Biochemist: Which surface does this nanobody cover? Its target is the protein translation factor SUI1 homolog from Sulfurisphaera tokodaii.

Target: MSDNLCGGLPPEICEQLNKEEQFIKIKVEKRRYGKEVTIIEGLSGSDVELKKIASELKSKLAAGGTVKNGKIELQGDHRERVKELLMKMGYPESNIIIIE

Starting nanobody: ELQLVESGGGLVQAGGSLTVSCAASGRVAAILFMAWSRQAPGKERELVAGIFRNGSLYYADTVKGRFTISRDNAKNTLYLQMNSLKPEDTAMYYCAAITPSEDPSKKFAIYWGQGTQVTVSG

A model of the two together, with the target as the first chain:
């Protein structure tokens, strides 16, 4: 299979381009017993790719979490730190929205 | 309907410098990545340098330290400053831009300019 997706460009260019077109929302939901969960939506990768991103976030935040229904869920309110970490992973700040 | 027009190519002596430019018009807001590629006779097209919408840069190993890519967003113009030129830098230099694709079977579309010739004499 040729590199049709990226016009023959190196794979690292293709990976960054995929991040440029994703629009990410970060919000907090309240769950049972008043617990807060940070929800990350808009990542368009496979379950494998989302689990990789989630693992790095959980490690950096020292927080529990999971991938569910195409979204990353993290225990606690980590909205600002998640935005910072996603930016370090290459996601453009202009494409990341925190829902207050 | 994105159009790319290169300029600034020419003849230069080895060790010299040259800047090539690429003016973009049309659907420029959709551009995710702009780049310079080059093709010498009988060789495959080589990605030389690129700049992402977020400002991140790419350089091929063959040009690192000698070439500088930049973009003037107000003029929608991409520049490639080429220093310490060598005869092996002789090529047709093509401007490229990548946007999201309108074709559902593809994720990205690539647009090419007509090219500008850079000739480095020894």
């Amino acid at each position: 299979m040729s590199d049709n997706l990226c016009g023959g460009l190196p794979p690292e260019i293709c990976e960054q381009l995929n991040k440029e077109e994703q629009f990410i929302k970060i919000k907090v939901e309240k769950r049972r017993y008043g617990k807060e969960v940070t929800i990350i939506e808009g990542l368009s990768g496979s379950d494998v790719e989302l689990k990789k991103i989630a693992s790095e976030l959980k490690s950096k935040l020292a927080a529990g979490g999971t991938v569910k229904n195409g979204k990353i869920e993290l225990q606690g309110d980590h909205r600002e730190r998640v935005k910072e970490l996603l930016m370090k992973m290459g996601y453009p700040e202009s494409n990341i929205i925190i829902i207050e | 309907e994105l159009q790319l027009v290169e300029s600034g190519g020419g003849l230069v002596q080895a060790g010299g410098s040259l800047t090539v430019s690429c003016a973009a018009s049309g659907r420029v807001a959709a551009i995710l990545f702009m780049a310079w590629s080059r093709q010498a006779p009988g060789k495959e097209r080589e990605l030389v340098a690129g700049i992402f919408r977020n400002g991140s840069l790419y350089y091929a190993d063959t040009v690192k330290g000698r070439f500088t890519i930049s973009r003037d967003n107000a003029k929608n113009t991409l520049y490639l400053q080429m220093n310490s030129l060598k005869p092996e830098d002789t090529a047709m230099y093509y401007c490229a831009a990548i946007t999201p694709s309108e074709d559902p079977s593809k994720k990205f579309a690539i647009y090419w300019g007509q090219g500008t010739q850079v000739t480095v004499s020894g």

Structural biologist: It covers a helix near the target's N terminus and the loop leading into it. Numbering runs sequentially along each chain, without an antibody scheme. Binder F33, L47, F52, Y58 and I98 gather around a hydrophobic patch formed by target L9, P10, I13 and L17, while binder K107 and F108 reach the helix's polar end around N18. Every structure and outcome here comes from computational prediction, with nothing measured in a lab.

Biochemist: What does L32H do in CDR1?

Structural biologist: It ranks about the same, so the starting design remains the incumbent. Leucine only grazes target L17 and E20, and histidine is similarly peripheral, also brushing E21. Binder F33 and L47 lose contact with target L9 at no evident cost.

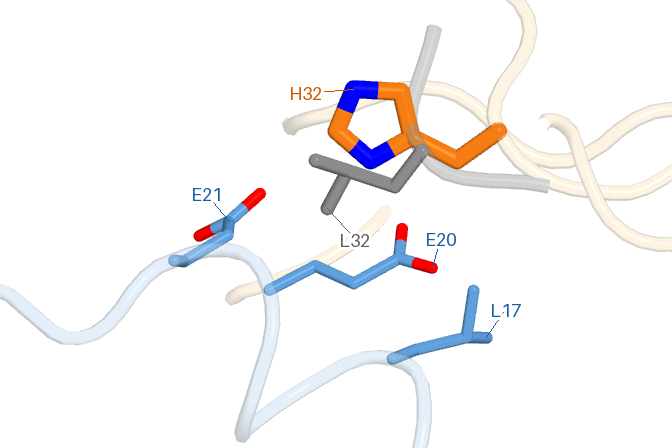
L32H beside target L17, E20 and E21, with the old side chain gray, the new one orange and target residues blue. Only one of the repeated predictions is pictured each time, with dashes for its possible hydrogen bonds; the text goes by what most predictions agree on, which may be fewer bonds.

Biochemist: And F108D, in CDR3?

Structural biologist: The ranking hardly moves, and phenylalanine stays. Its ring lies against target C6, L17, N18 and E21, whereas the aspartate mutant cannot be placed reliably. The contacts don't explain why removing the ring is tolerated.

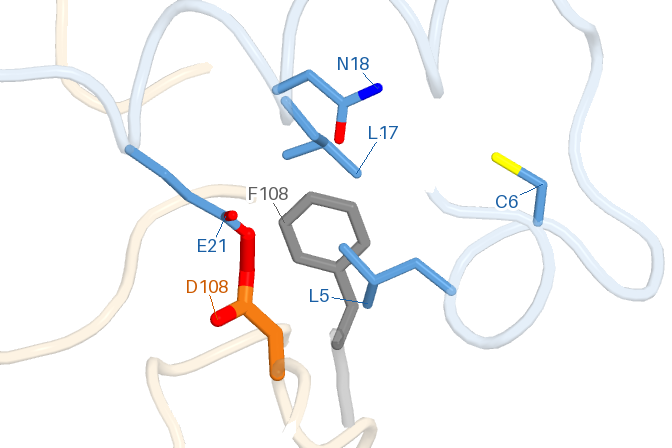
F108D with target L5, C6, L17, N18 and E21.

Biochemist: How about I110Y, further along that loop?

Structural biologist: There is no predicted gain or loss, so it isn't kept. Isoleucine just skims target G7, and the mutant's pose is too uncertain to say what tyrosine touches.

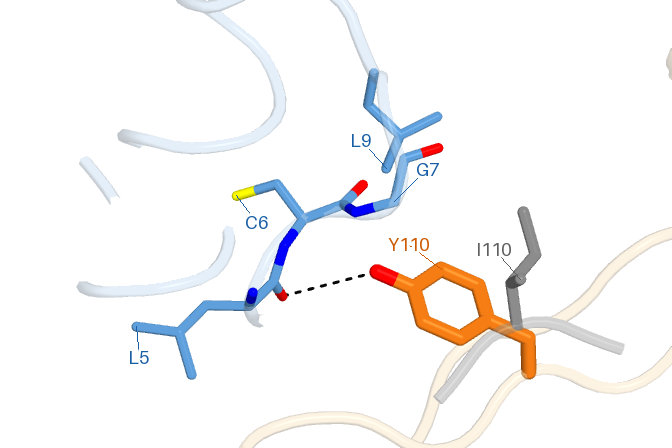
I110Y near target L5, C6, G7 and L9.

Biochemist: What happens with A29S/F108W?

Structural biologist: The pair is predicted to improve binding and becomes the incumbent. Binder position 29, in CDR1, makes no consistent contact either way. Tryptophan keeps target L17 and N18, exchanges C6 and E21 for C14, and hydrogen-bonds to N18. Its broad ring and polar NH plausibly suit this border between greasy and polar surface. Elsewhere, binder A96 meets target L9, and binder W112 hydrogen-bonds to the backbone of target G7. This mutant alone cannot separate the two mutations.

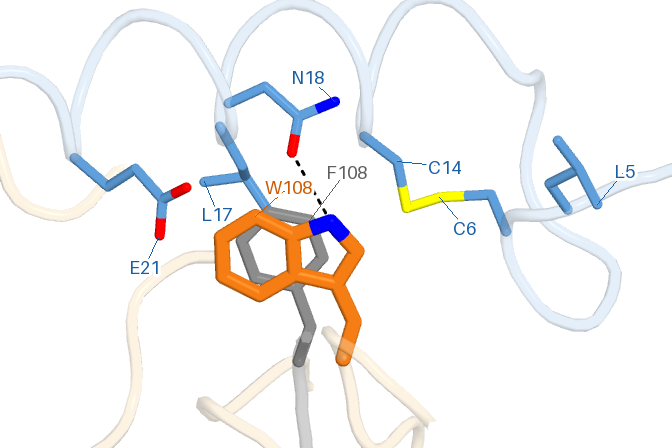
F108W among target L5, C6, C14, L17, N18 and E21.

Biochemist: From there, what about F33N/W108N?

Structural biologist: That is a large predicted loss. In the incumbent, F33 covers target L9, I13 and L17, and W108 covers target C14, L17 and N18. The mutant has no dependable pose, but two small amides would probably cover this hydrophobic patch poorly.

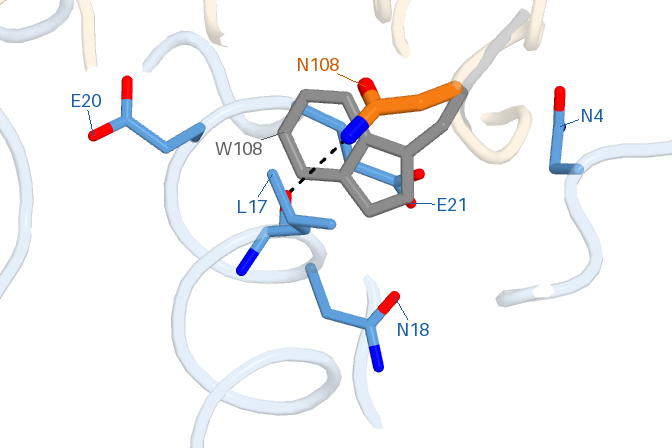
W108N with target N4, L17, N18, E20 and E21, the old binder overlaid on the new pose.

Biochemist: And F52Q/W108N?

Structural biologist: It ranks far worse too. F52, in CDR2, normally rests along target I13, Q16 and L17. The new contacts are uncertain. Losing two aromatic faces is a likely cause, though I can't divide the blame between them.

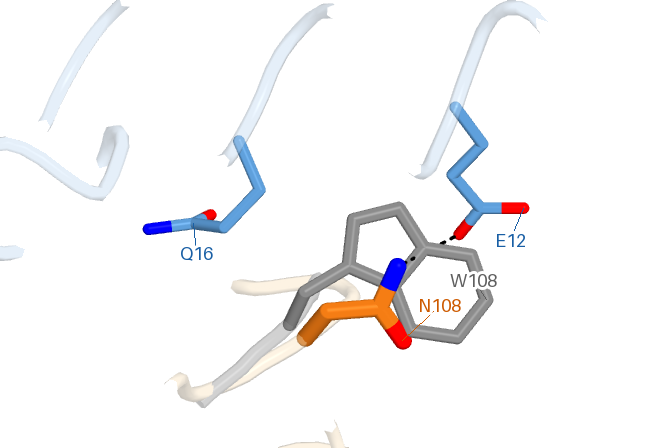
W108N with target E12 and Q16, the old binder superposed on the new pose.

Biochemist: How does F33L/N54K fare?

Structural biologist: The modelled interaction gets slightly weaker. Leucine loses target L9 and only brushes I13 and L17. Binder N54 hydrogen-bonds to target E20; in the shifted pose, lysine lies against E20 and bonds to target N95. Binder S56 and Y58 gain hydrogen bonds to target E20 and E12, respectively, which may partly offset the thinner hydrophobic cover.

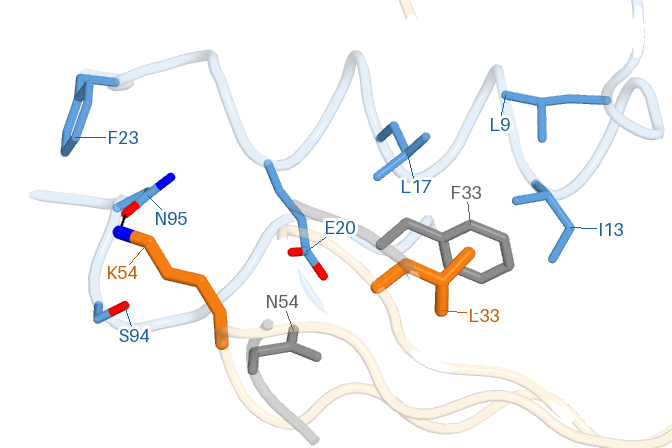
N54K and F33L with target L9, I13, L17, E20, F23, S94 and N95.

Biochemist: What about I98V/W108F?

Structural biologist: It comes out level, and the incumbent stands. Valine retains isoleucine's contacts with target L9 and L17. Phenylalanine gives up target C14 and the N18 hydrogen bond but reaches C6 and L9 as the pose moves, perhaps an even trade.

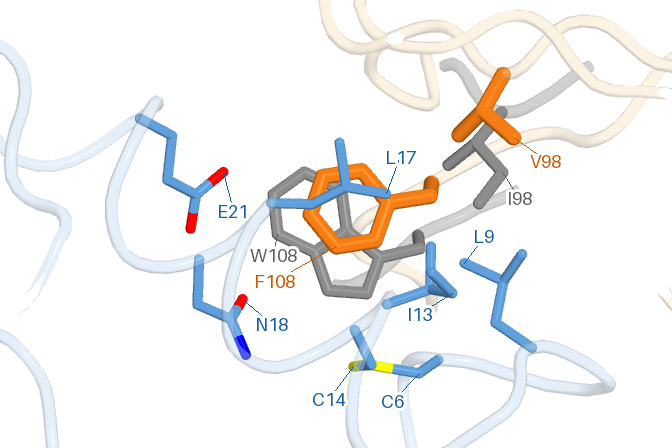
W108F and I98V with target C6, L9, I13, C14, L17, N18 and E21.

Biochemist: And W108F alone?

Structural biologist: That is expected to hurt. Phenylalanine touches target L5, L17 and N18, without the C14 contact or the hydrogen bond, and binder W112 loses its bond to target G7. Since binder S29 is still present, this isolates a predicted advantage for tryptophan in this background.

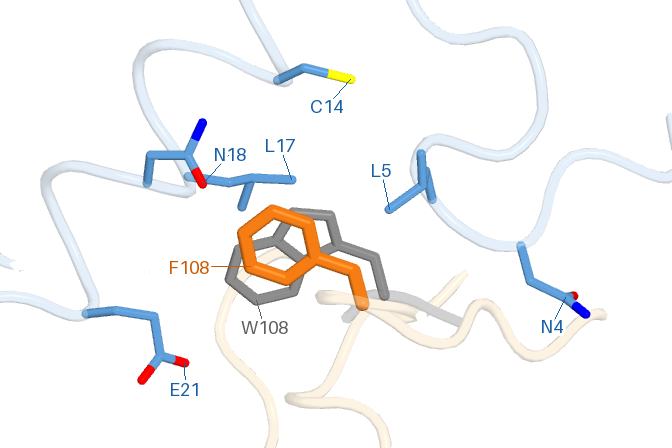
W108F beside target N4, L5, C14, L17, N18 and E21.

Biochemist: What does F33L/K107Q do?

Structural biologist: It is predicted to impair binding severely. The incumbent's K107 hydrogen-bonds to target N18 and forms a salt bridge with E21. Glutamine removes that charge while leucine shrinks the side chain over target L9, I13 and L17. The losses may compound, but there is no trustworthy pose to show it.

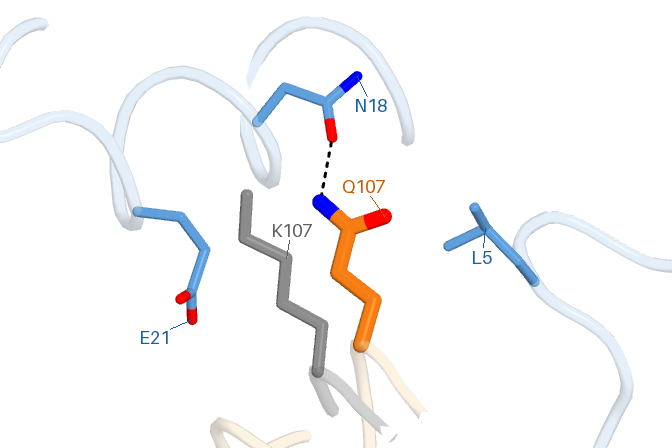
K107Q with target L5, N18 and E21, the old binder overlaid on the new pose.

Biochemist: Where does N54S/W108F land?

Structural biologist: Roughly alongside the incumbent, which stays. Serine preserves the hydrogen bond to target E20 and adds contact with P92, while phenylalanine settles on target C6, L9 and L17 in a shifted pose. Because W108F alone ranks worse, serine seems to compensate.

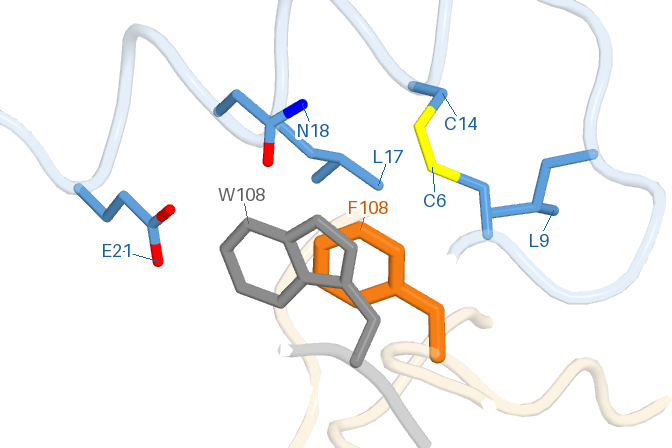
W108F with target C6, L9, C14, L17, N18 and E21.

Biochemist: And S56K/I98V?

Structural biologist: A slight predicted loss. Binder S56 has no stable contact, and lysine merely grazes target Q16. The pose shifts, leaving valine scarcely touching target L9 and L17, and binder F33 and A96 lose L9 as well. Looser packing may be responsible, although valine holds its contacts in I98V/W108F.

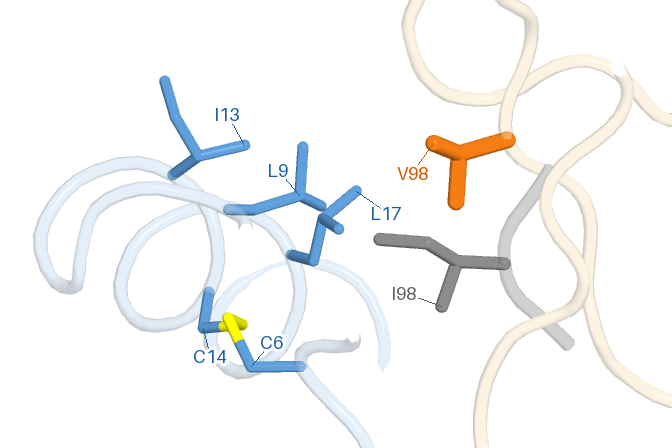
I98V near target C6, L9, I13, C14 and L17.

Biochemist: What about F33L/K107T?

Structural biologist: The modelled interaction gets much weaker, and neither new side chain can be located with confidence. Threonine cannot replace lysine's salt bridge to target E21, and the ring over target L9, I13 and L17 is gone again. Either change could contribute.

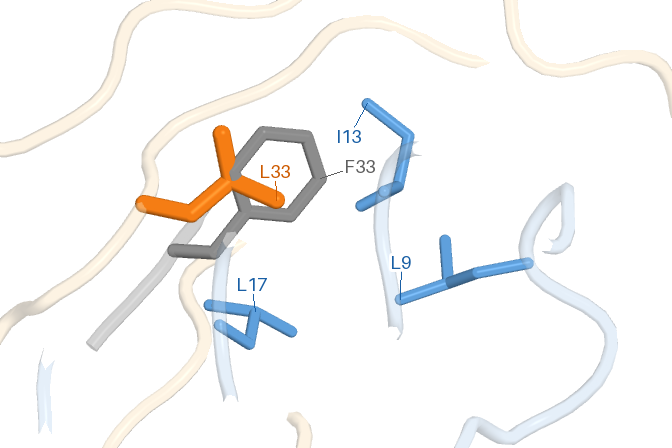
F33L with target L9, I13 and L17.

Biochemist: How does L32P/K107R compare?

Structural biologist: It ranks worse. Binder L32 leans on target L17 in the incumbent, whereas proline meets E20 in a shifted pose. Arginine keeps the salt bridge to target E21 but loses N18, and binder R53 gains a salt bridge to target E20. Extra charge pairing apparently doesn't repay the disturbed packing, including W108's lost contact with target C14.

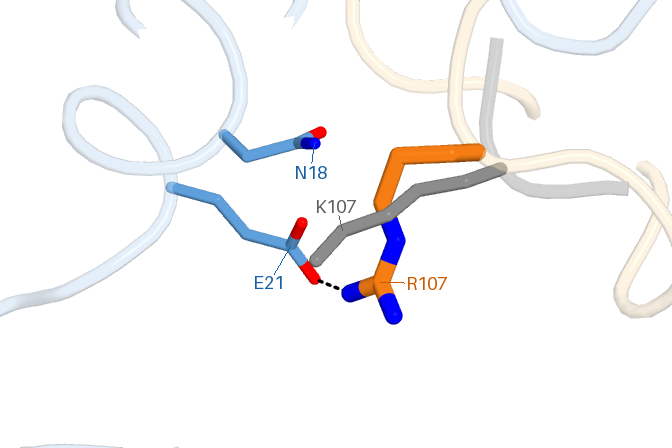
K107R beside target N18 and E21.

Biochemist: What happens with N54S/I110V?

Structural biologist: It is a predicted gain, and both mutations join the incumbent. Serine again keeps the bond to target E20 and adds P92, while valine touches target C6 and G7 just as isoleucine does. Binder F52 gains target E20, though W108 loses its hydrogen bond to target N18, so that bond looks dispensable. Added CDR2 contact may explain the gain, but neither mutation is isolated.

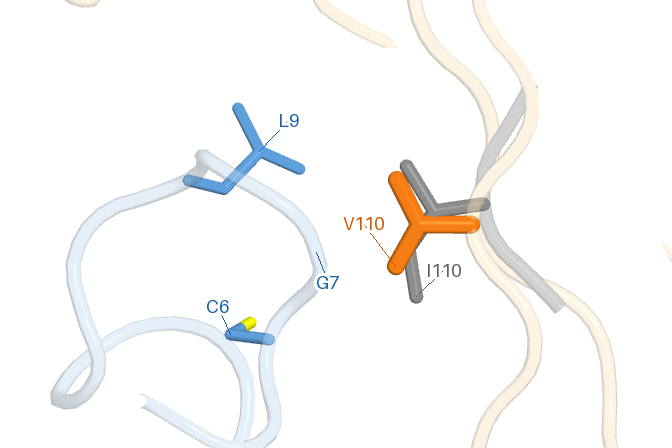
I110V with target C6, G7 and L9.

Biochemist: And Y58H/K106Y on that background?

Structural biologist: Predicted binding is essentially unchanged, so neither is kept. Neither original residue touches the target consistently here. Histidine only skims target I13, and the new tyrosine remains out of contact. A new salt bridge from binder K107 to target D3 brings no net benefit.

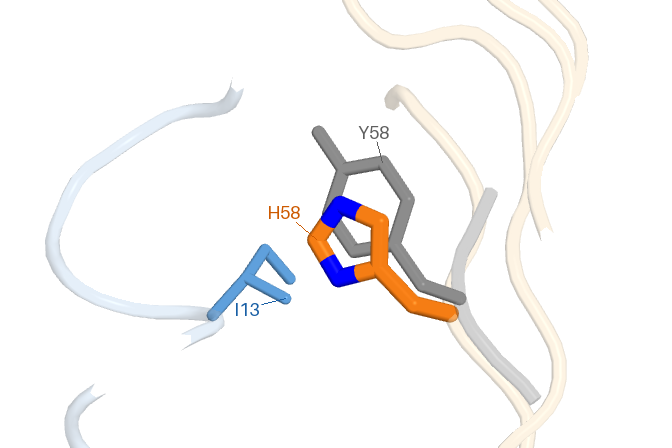
Y58H near target I13.

Biochemist: What does A96W/K107N do?

Structural biologist: It ranks about level, leaving the incumbent in place. Tryptophan contacts target L9 as alanine does, and asparagine bonds to the backbone of target L5 in place of lysine's bond to N18. Binder F33 loses target L9, so the added bulk may simply redistribute packing. This incumbent's K107 lacks the salt bridge to target E21, which might make it easier to replace.

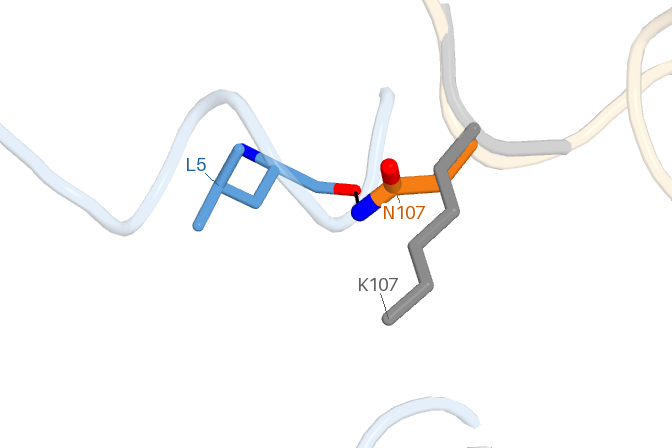
K107N with target L5, the old binder superposed on the new pose.

Biochemist: And S54Y?

Structural biologist: It is expected to help and becomes the incumbent. Tyrosine gives up serine's hydrogen bond to target E20 and lies against both E20 and P92. As the only mutation, it earns the credit, probably because a ring can span proline and the aliphatic part of glutamate. Indirect effects may count too: binder Y58 regains target I13 and K107 regains its salt bridge to target E21, while binder A96 loses target L9.

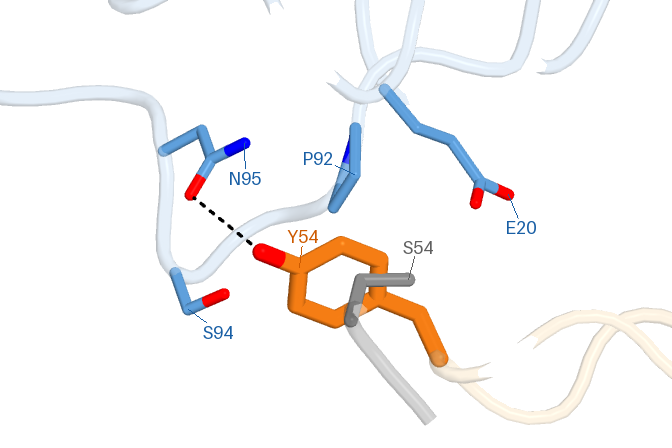
S54Y with target E20, P92, S94 and N95.

Biochemist: Which design is best overall?

Structural biologist: The one carrying A29S/N54Y/F108W/I110V. It ranks far better than the start, with moderate confidence in its predicted interface.

Final nanobody: ELQLVESGGGLVQAGGSLTVSCAASGRVSAILFMAWSRQAPGKERELVAGIFRYGSLYYADTVKGRFTISRDNAKNTLYLQMNSLKPEDTAMYYCAAITPSEDPSKKWAVYWGQGTQVTVSG

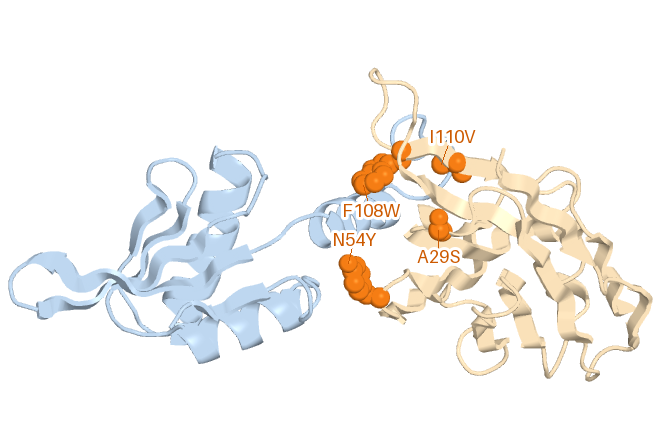
The final complex, with the target pale blue, the binder pale orange and side chains that differ from the start as orange spheres.

Biochemist: So what does this target want from a binder?

Structural biologist: The predictions favor broad hydrophobic cover of target L9, I13 and L17, supplied by the binder's aromatic F33 and F52 and aliphatic L47 and I98, with Y58 and W112 alongside. They prefer tryptophan at binder position 108, against target C14, L17 and N18, and tyrosine at 54, against target E20 and P92. Valine at binder 110 suffices beside target G7. Lysine at binder 107 suits target N18 and E21, though asparagine is tolerated together with A96W.

They disfavor replacing pairs of central aromatics with polar side chains, or shrinking binder F33 while removing K107's charge. New hydrogen bonds and salt bridges around the rim are not expected to help much if the central packing loosens.